# Swaps in an antibody Fv modelled against a Microbacterium cupin

The target was a cupin type-2 domain-containing protein from an unclassified Microbacterium.

Target sequence, possibly a single domain: MTTDSSRLIAAGTRDLEEQNPFREGRIAPAKAMDGPGFKLRHLAFDAGVVMREHSAPVPLLLHVASGRVLLRIDDAEHELLPGAVFYIAPKVPHEVEASEPSRLLLTLIG

Starting Fv, with heavy and light chains each numbered sequentially: VH: DVQLQESGPSLVKPSQTLSLTCSVTGDSVSDGAWSWIRKFPGNRLEYMGYVDLFDQTGYNPSLKSRISITRDTSKNQYYLDLNSVTTEDTATYYCANEDGEYWGQGTLVTVSA VL: DIVLTQSPATLSVTPGNSVSLSCRASQSVKNVLHWYQQKSHESPRLLIKFASQSVSGIPSRFSGSGSGTDFTLSINSVETEDFGMYFCQQDNSAIDTFGGGTKLEIK

Structure prediction before any mutation:
């Protein structure tokens, strides 16, 4: 994949489903794009799957493309629905739980 | 571009631990999911397990408590440890990325007294 | 736990002819099934992903079809470099499994 020109990554949720089908009982990660100054990752969570507490060394934008997740961060719990956007500061621990099959787009900046 | 290379002993004695290293260039181990696969004599492939970008692992139940897959992102490497080997563990061992687009060349490990 | 049964075990073909290789899963794997080629002394090479999606750098004579439990790899106009082993792999369950392989050989 070339990163030196504009391109379509996904036109909508149907494209995301085709590109990264759910896998039973786990998170299916996909590299959507490595671009100049950012990395875009697509995570497909089967229902009930938990991404255990972790952190990233760079700023992170978390987008919910479909489904429903609980984000646990800074001793708080946020229910995130499709269209949600959450900013996570560098090195801040967080955990994500999918109550139903869910798709996240993560943009790692920097 | 992306290259994977297995390294480690070609001969291991029964009951010992088989330890292999996969060195990755052209991509970062921290950003992906990485697998070990082996091919037995007779062309049977067996998926052994993976380690992902969140340092979580999944192992083939047939290897259960004998297998450990770990990574060292500072060296851009990931590892296979298989404990208590027997002659039935004689195989060619491959490292590969989760998508199956990149494979190492494979390393034959013989388990023999 | 998911068994992939490939047939036939060996397929003899004259170059220029077309062939189809079968992979049957013991339970549904949806479309999460991939096809690999492995020639003598080489590593596996991904040919088709997610049952029917093309892979960059793979000749268009390779195509895949099927979903659920029955899958087919088609090779249109077999070339001499295509001889070797072909494996299917499911990636839907927690642990991947491979089929037993089909050997494609010159008739």
């Amino acid at each position: 994949m070339t990163t030196d020109s504009s391109r379509l990554i996904a036109a909508g949720t149907r494209d995301l489903e085709e590109q990264n089908p759910f896998r039973e009982g786990r998170i299916a990660p996909a590299k959507a794009m490595d671009g100049p100054g950012f990395k875009l990752r697509h995570l497909a969570f089967d229902a009930g799957v938990v991404m255990r507490e972790h952190s990233a060394p760079v700023p992170l934008l978390l987008h919910v493309a479909s489904g429903r997740v609980l984000l646990r961060i800074d001793d708080a719990e946020h229910e995130l629905l499709p269209g949600a956007v959450f900013y996570i500061a560098p090195k801040v621990p967080h955990e994500v739980e999918a109550s139903e099959p869910s798709r996240l787009l993560l943009t790692l900046i920097g | 571009d992306v290259q994977l290379q297995e390294s480690g002993p070609s001969l291991v004695k029964p009951s010992q631990t088989l330890s292999l290293t996969c060195s990755v260039t052209g991509d970062s181990v921290s950003d992906g999911a990485w697998s070990w696969i082996r091919k037995f004599p007779g062309n049977r492939l067996e998926y052994m397990g993976y380690v992902d970008l969140f340092d979580q692992t999944g192992y083939n139940p047939s290897l259960k408590s004998r297998i450990s897959i770990t990574r060292d992102t500072s060296k851009n490497q990931y590892y296979l440890d298989l404990n208590s080997v027997t002659t039935e563990d004689t195989a060619t061992y491959y490292c590969a990325n989760e998508d199956g687009e990149y494979w190492g060349q494979g390393t034959l490990v013989t388990v023999s007294a | 736990d998911i068994v992939l049964t490939q047939s036939p075990a060996t397929l003899s073909v004259t170059p220029g002819n077309s062939v189809s290789l079968s992979c049957r899963a013991s339970q549904s794997v949806k479309n999460v099934l991939h096809w690999y080629q492995q020639k003598s002394h080489e590593s596996p090479r991904l040919l088709i992903k997610f049952a029917s999606q093309s892979v960059s750098g793979i000749p268009s004579r390779f195509s895949g079809s099927g979903s659920g439990t029955d899958f087919t790899l088609s090779i249109n106009s077999v070339e001499t470099e295509d001889f070797g082993m072909y494996f299917c792999q499911q990636d839907n369950s927690a642990i991947d499994t491979f089929g037993g392989g089909t050997k494609l050989e010159i008739k």

All structures and binding outcomes described here were computed, and none was measured in an assay.

## Trial 1: heavy D27W

The first swap put tryptophan in place of heavy D27, which formed a salt bridge from CDR-H1 to target K31. Predicted binding went down, and the starting Fv remained the working design. The tryptophan only grazed K31, so its bulk apparently offered little to replace the charge pair.

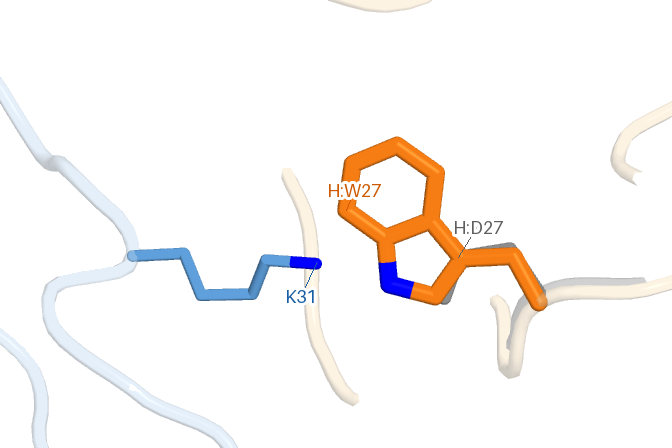
Heavy D27W beside target K31, with the old side chain in gray, the new one in orange and the target in blue. Each close-up shows one of several predicted models, with close polar atoms joined by dashes; the text follows the consensus of the predictions, so the two can differ.

## Trial 2: heavy G58N

Heavy G58, in CDR-H2, had no steady contact with the target. When asparagine was introduced, predicted binding improved, and the swap entered the working design. N58 itself only brushed target R26, but hydrogen bonds appeared from heavy Q56 to the target R52 backbone and from the light S93 backbone to R26. The benefit may therefore have been indirect, through the seating of neighbouring loops.

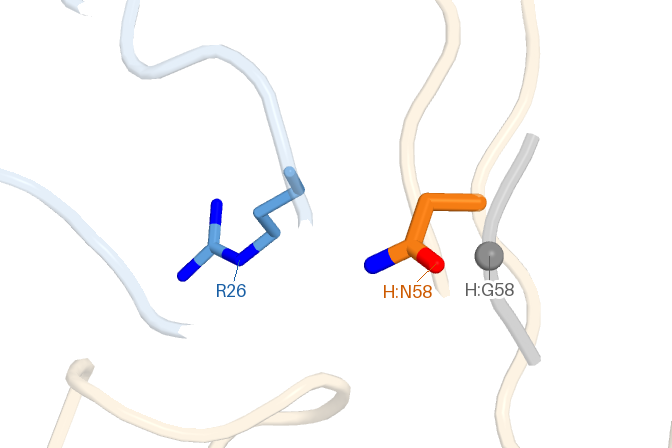
Heavy G58N shown with target R26.

## Trial 3: heavy Q56Y

Heavy Q56, also in CDR-H2, packed against target R52 and hydrogen-bonded to its backbone. Benchmarked against the working design, the Q56Y variant ranked far lower for predicted binding and was discarded. The tyrosine kept both interactions and added packing on target M51, so the contacts did not explain the loss.

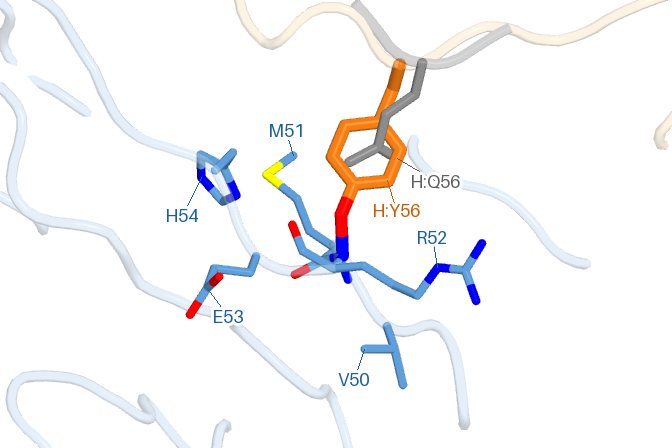
Heavy Q56Y alongside target V50, M51, R52, E53 and H54.

## Trial 4: heavy D52I

Heavy D52 sat in CDR-H2 without engaging the target consistently. With isoleucine there, predicted binding went up, and D52I joined G58N in the working design.

The isoleucine packed on target I27 and P29, a nonpolar surface that probably suited a branched hydrocarbon better than a carboxylate. Heavy F54 also gained packing on target S55 and A56. Heavy D31 acquired a salt bridge to target R41, while losing its backbone hydrogen bond to that residue and its packing on target K39. Light Q53 lost a hydrogen bond to the target E18 backbone.

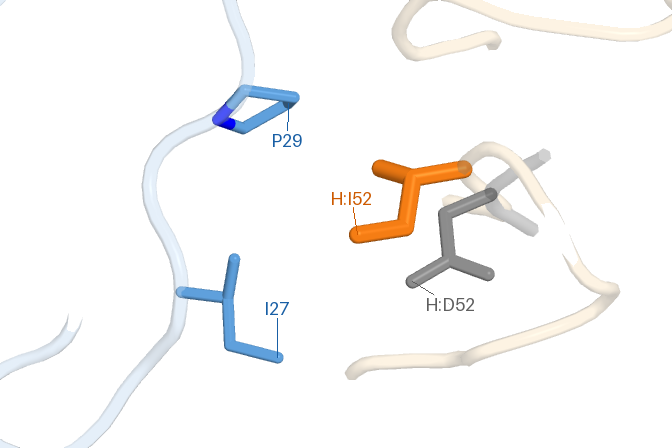
Heavy D52I with target I27 and P29.

## Trial 5: light N92Q

Light N92, in CDR-L3, packed on target E24 and hydrogen-bonded to it, both backbone to backbone and through its side chain. Lengthening it to glutamine left predicted binding essentially unchanged, and N92 was retained.

Q92 preserved only the backbone bond, which suggested that the side-chain contacts mattered little. Elsewhere, light K30 lost its hydrogen bond to the target F22 backbone, and the heavy D55 backbone gained one to target R52.

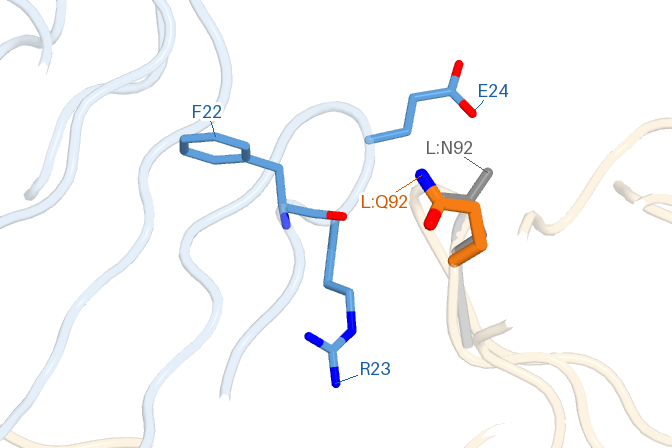
Light N92Q near target F22, R23 and E24.

## Trial 6: light S93G

The next CDR-L3 residue, light S93, hydrogen-bonded to target R26 through its backbone. The S93G variant ranked about level with the working design for predicted binding and was not adopted. Glycine made the same bond, consistent with an interaction that needed no side chain.

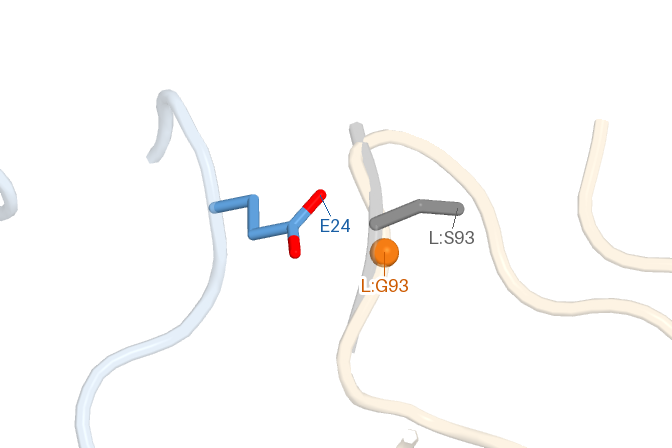
Light S93G shown with target E24.

## Trial 7: heavy Y50F

Heavy Y50, in CDR-H2, hydrogen-bonded to target R26 and to the backbone of target I27. With phenylalanine in its place, predicted binding stayed about the same, and the working design kept tyrosine.

Removing the hydroxyl eliminated those bonds, but the ring packed on R26, and heavy D31 recovered its packing on target K39 and its backbone bond to target R41. Either the hydroxyl contributed little or these contacts offset its loss.

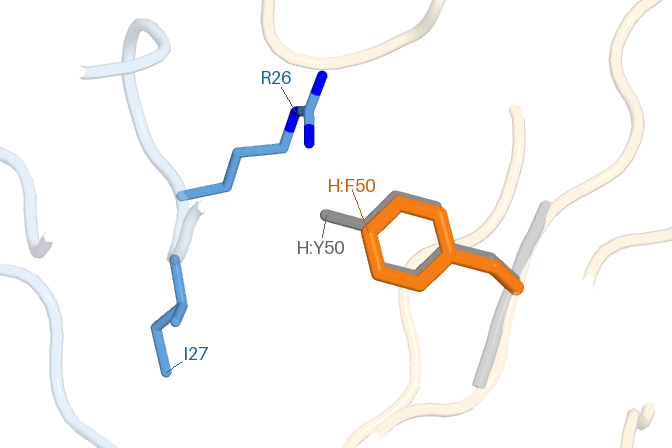
Heavy Y50F beside target R26 and I27.

## Trial 8: heavy L53R

Heavy L53, in CDR-H2, made only glancing contact with target L43 and L106. When arginine was introduced, predicted binding weakened sharply, and the swap was rejected.

R53 packed on target L108, while heavy F54 lost its packing on both L106 and L108. Light Q53 regained its bond to the target E18 backbone. A long cation was probably ill suited to this leucine-rich surface near target R41, and it may have crowded out the neighbouring phenylalanine.

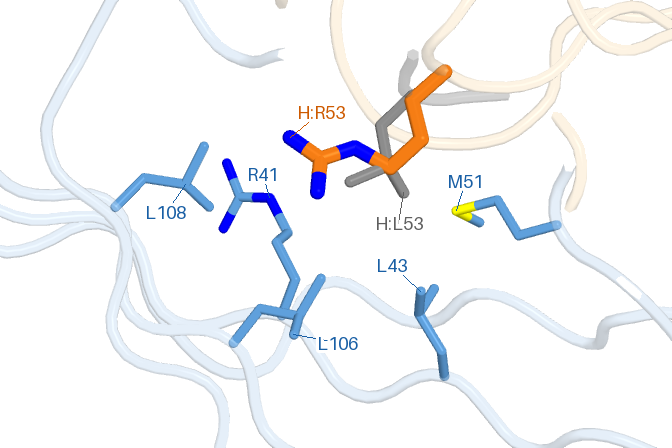
Heavy L53R among target R41, L43, M51, L106 and L108.

## Trial 9: light N92S

This swap shortened light N92, with its packing and hydrogen bonds at target E24, to serine. The variant ranked about equally with the working design for predicted binding and was not carried forward.

Again only the backbone bond to E24 survived. Light K30 lost its bond to the target F22 backbone and light V32 its packing on target R23, apparently at little cost.

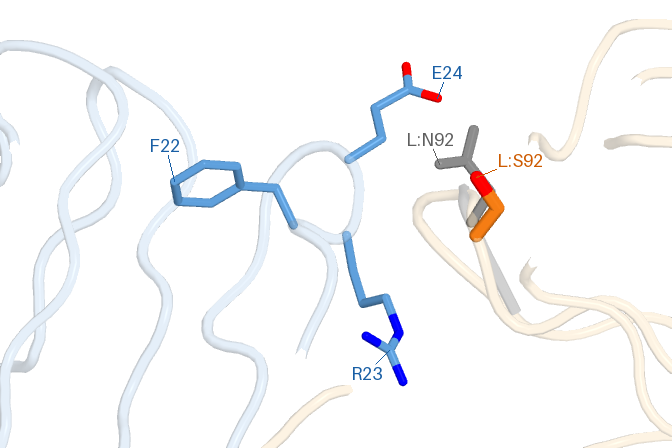
Light N92S with target F22, R23 and E24.

## Trial 10: light F50N

Light F50, in CDR-L2, lay against target P21 and R23. On replacing it with asparagine, predicted binding fell, so phenylalanine stayed. N50 made no lasting target contact. The small amide probably could not supply the broad face that an aromatic ring presents to a proline and an arginine.

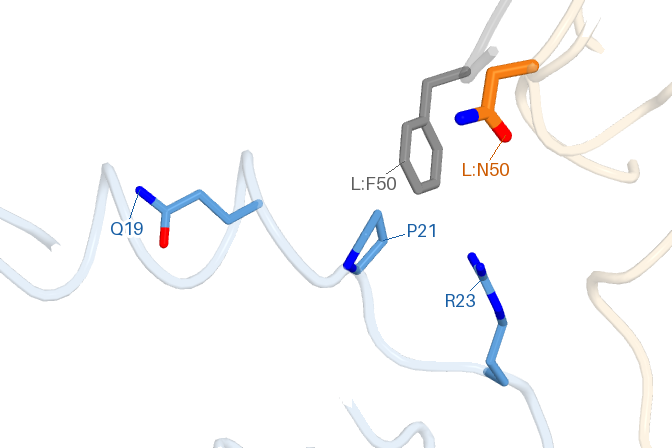
Light F50N near target Q19, P21 and R23.

## Trial 11: light D96S

Light D96, in CDR-L3, formed a salt bridge with target R26. When serine was introduced, predicted binding was largely unaffected, and the working design was left as it was. S96 had no steady target contact. The bridge may have been dispensable because light D91 also paired with R26.

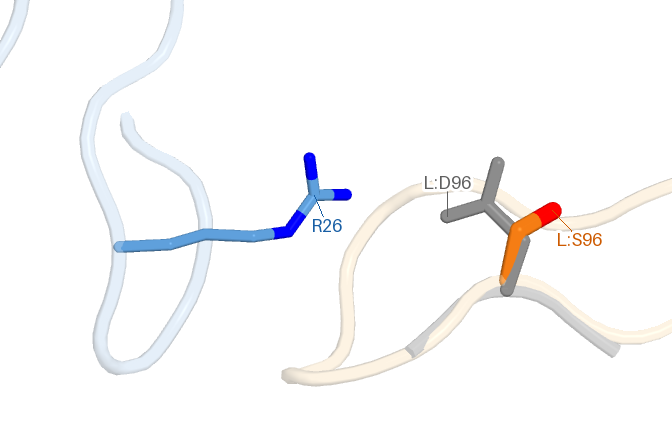
Light D96S beside target R26.

## Trial 12: light N92K

Here lysine replaced light N92, the asparagine that packed on and hydrogen-bonded to target E24. In predicted binding the variant ranked on a par with the working design, and it was set aside.

K92 kept the backbone bond to E24 and hydrogen-bonded to the target F22 backbone, which light K30 released. Heavy D31 gained a salt bridge to target K31, heavy N58 packed on target R26, and heavy F54 lost contact with target L106. Together, the swaps at light 92 suggested that its backbone mattered more than its side chain.

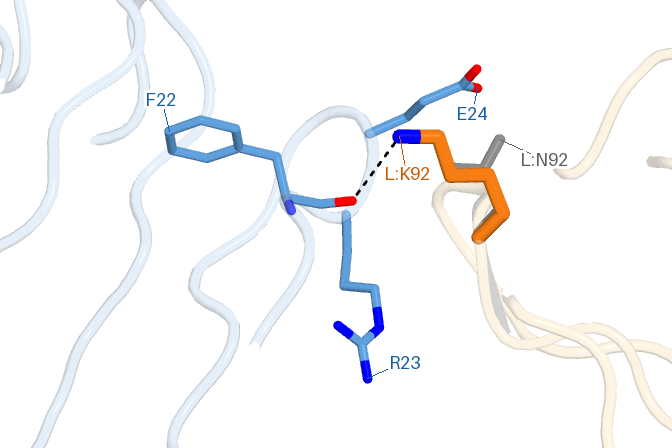
Light N92K alongside target F22, R23 and E24.

## Trial 13: heavy F54D

Heavy F54, in CDR-H2, packed against target M51, H54, S55, A56, L106 and L108. With aspartate there, predicted binding dropped, and the swap was not kept.

The aspartate touched only target H54, and a small charged group presumably filled this largely nonpolar site poorly. Heavy I52 also lost packing on target I27, heavy Q56 on M51, and light N92 lost a hydrogen bond to target E24. Heavy L53 moved onto M51 and light Q53 bonded to the target E18 backbone, evidently without making up the difference.

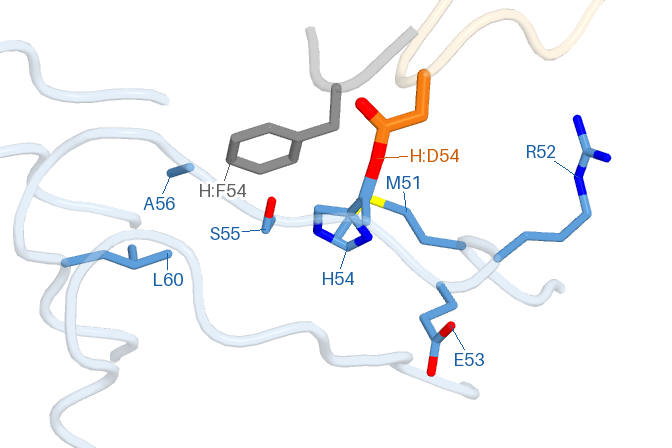
Heavy F54D among target M51, R52, E53, H54, S55, A56 and L60.

## Trial 14: light A94K

Light A94, in CDR-L3, lay at the fringe of target E24 and R26. Introducing lysine left predicted binding much as it was, and alanine was retained. K94 only skimmed target E24, G25 and R26, while the heavy D55 backbone gained a bond to target R52. The lysine formed no salt bridge with E24, perhaps because it remained mostly in solvent.

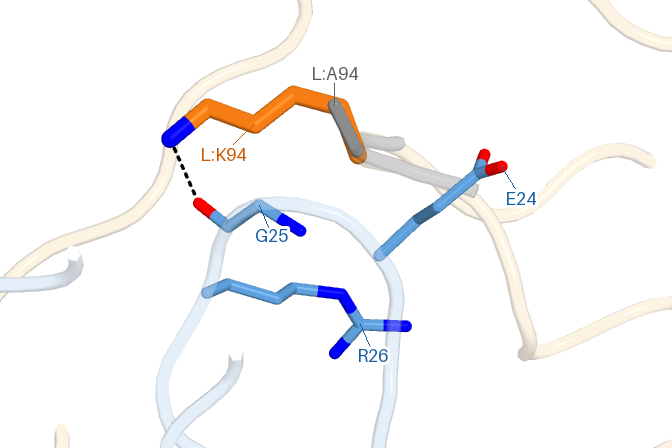
Light A94K near target E24, G25 and R26.

## Trial 15: heavy E98Y

Heavy E98, in CDR-H3, packed on target P29. Compared with the working design, the E98Y variant ranked higher for predicted binding, and the swap was carried forward.

The tyrosine stayed on P29 and added a hydrogen bond to target R26. Heavy A33 also came to pack on P29, and heavy D31 regained its packing on target K39 and backbone bond to target R41, although heavy F54 lost target L106. An aromatic ring plausibly made a better partner for the proline than glutamate had.

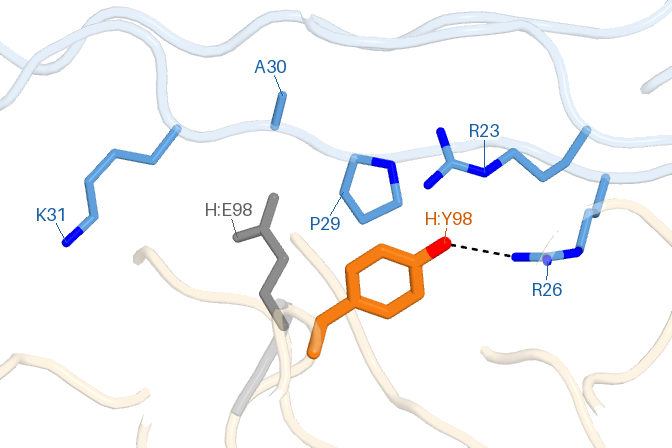
Heavy E98Y with target R23, R26, P29, A30 and K31.

## Trial 16: heavy Y98F

This swap removed the hydroxyl from heavy Y98, which packed on target P29 and hydrogen-bonded to target R26. Predicted binding held steady, and tyrosine remained in the working design.

F98 kept the P29 packing but lost the hydrogen bond, while the light A94 backbone gained one to R26. The advantage over glutamate therefore probably came from the ring, or from removing the charge, more than from the hydroxyl.

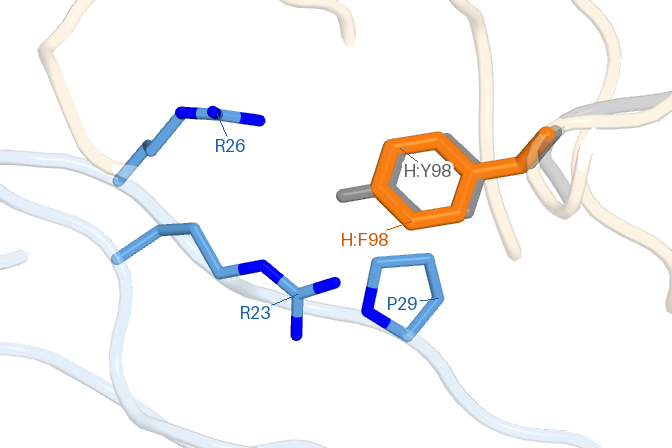
Heavy Y98F beside target R23, R26 and P29.

## The final design and the preferences of the target

The best design carried heavy G58N, D52I and E98Y, with an unchanged light chain. It ranked far above the starting Fv for predicted binding, and its interface was modelled with confidence.

Final sequence: VH: DVQLQESGPSLVKPSQTLSLTCSVTGDSVSDGAWSWIRKFPGNRLEYMGYVILFDQTNYNPSLKSRISITRDTSKNQYYLDLNSVTTEDTATYYCANYDGEYWGQGTLVTVSA VL: DIVLTQSPATLSVTPGNSVSLSCRASQSVKNVLHWYQQKSHESPRLLIKFASQSVSGIPSRFSGSGSGTDFTLSINSVETEDFGMYFCQQDNSAIDTFGGGTKLEIK

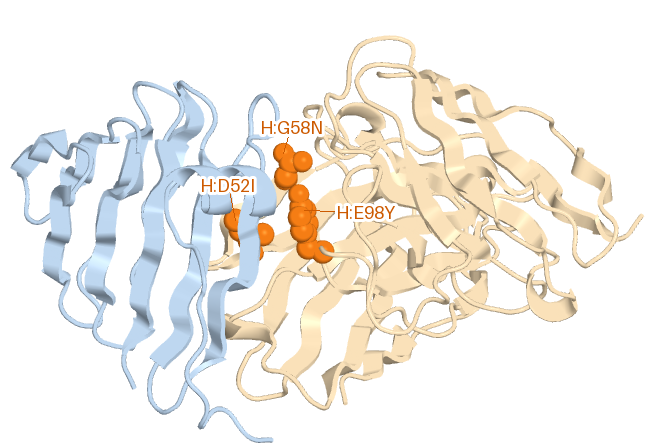
The final complex, with the target in pale blue, the binder in pale orange and the side chains that differ from the start as orange spheres.

The predictions favored nonpolar and aromatic side chains on the target's nonpolar surfaces: isoleucine at heavy 52 against I27 and P29, tyrosine or phenylalanine at heavy 98 against P29, and phenylalanine at light 50 against P21. They also favored leucine at heavy 53 and phenylalanine at heavy 54, in the region of target M51, H54 and L108. Among polar residues, they preferred aspartate at heavy 27 opposite target K31, glutamine at heavy 56 beside target R52, and asparagine over glycine at heavy 58.

Heavy D31 paired with target K39 and R41, and light D91 with target R23 and R26, but neither was varied, so their importance remained untested. Light 92, 93, 94 and 96 tolerated the individual swaps tried, and heavy 50 accepted phenylalanine in place of tyrosine.

The predictions argued against charged replacements at heavy 53 and 54, a small polar residue at light 50, and bulky aromatics at heavy 27 and 56.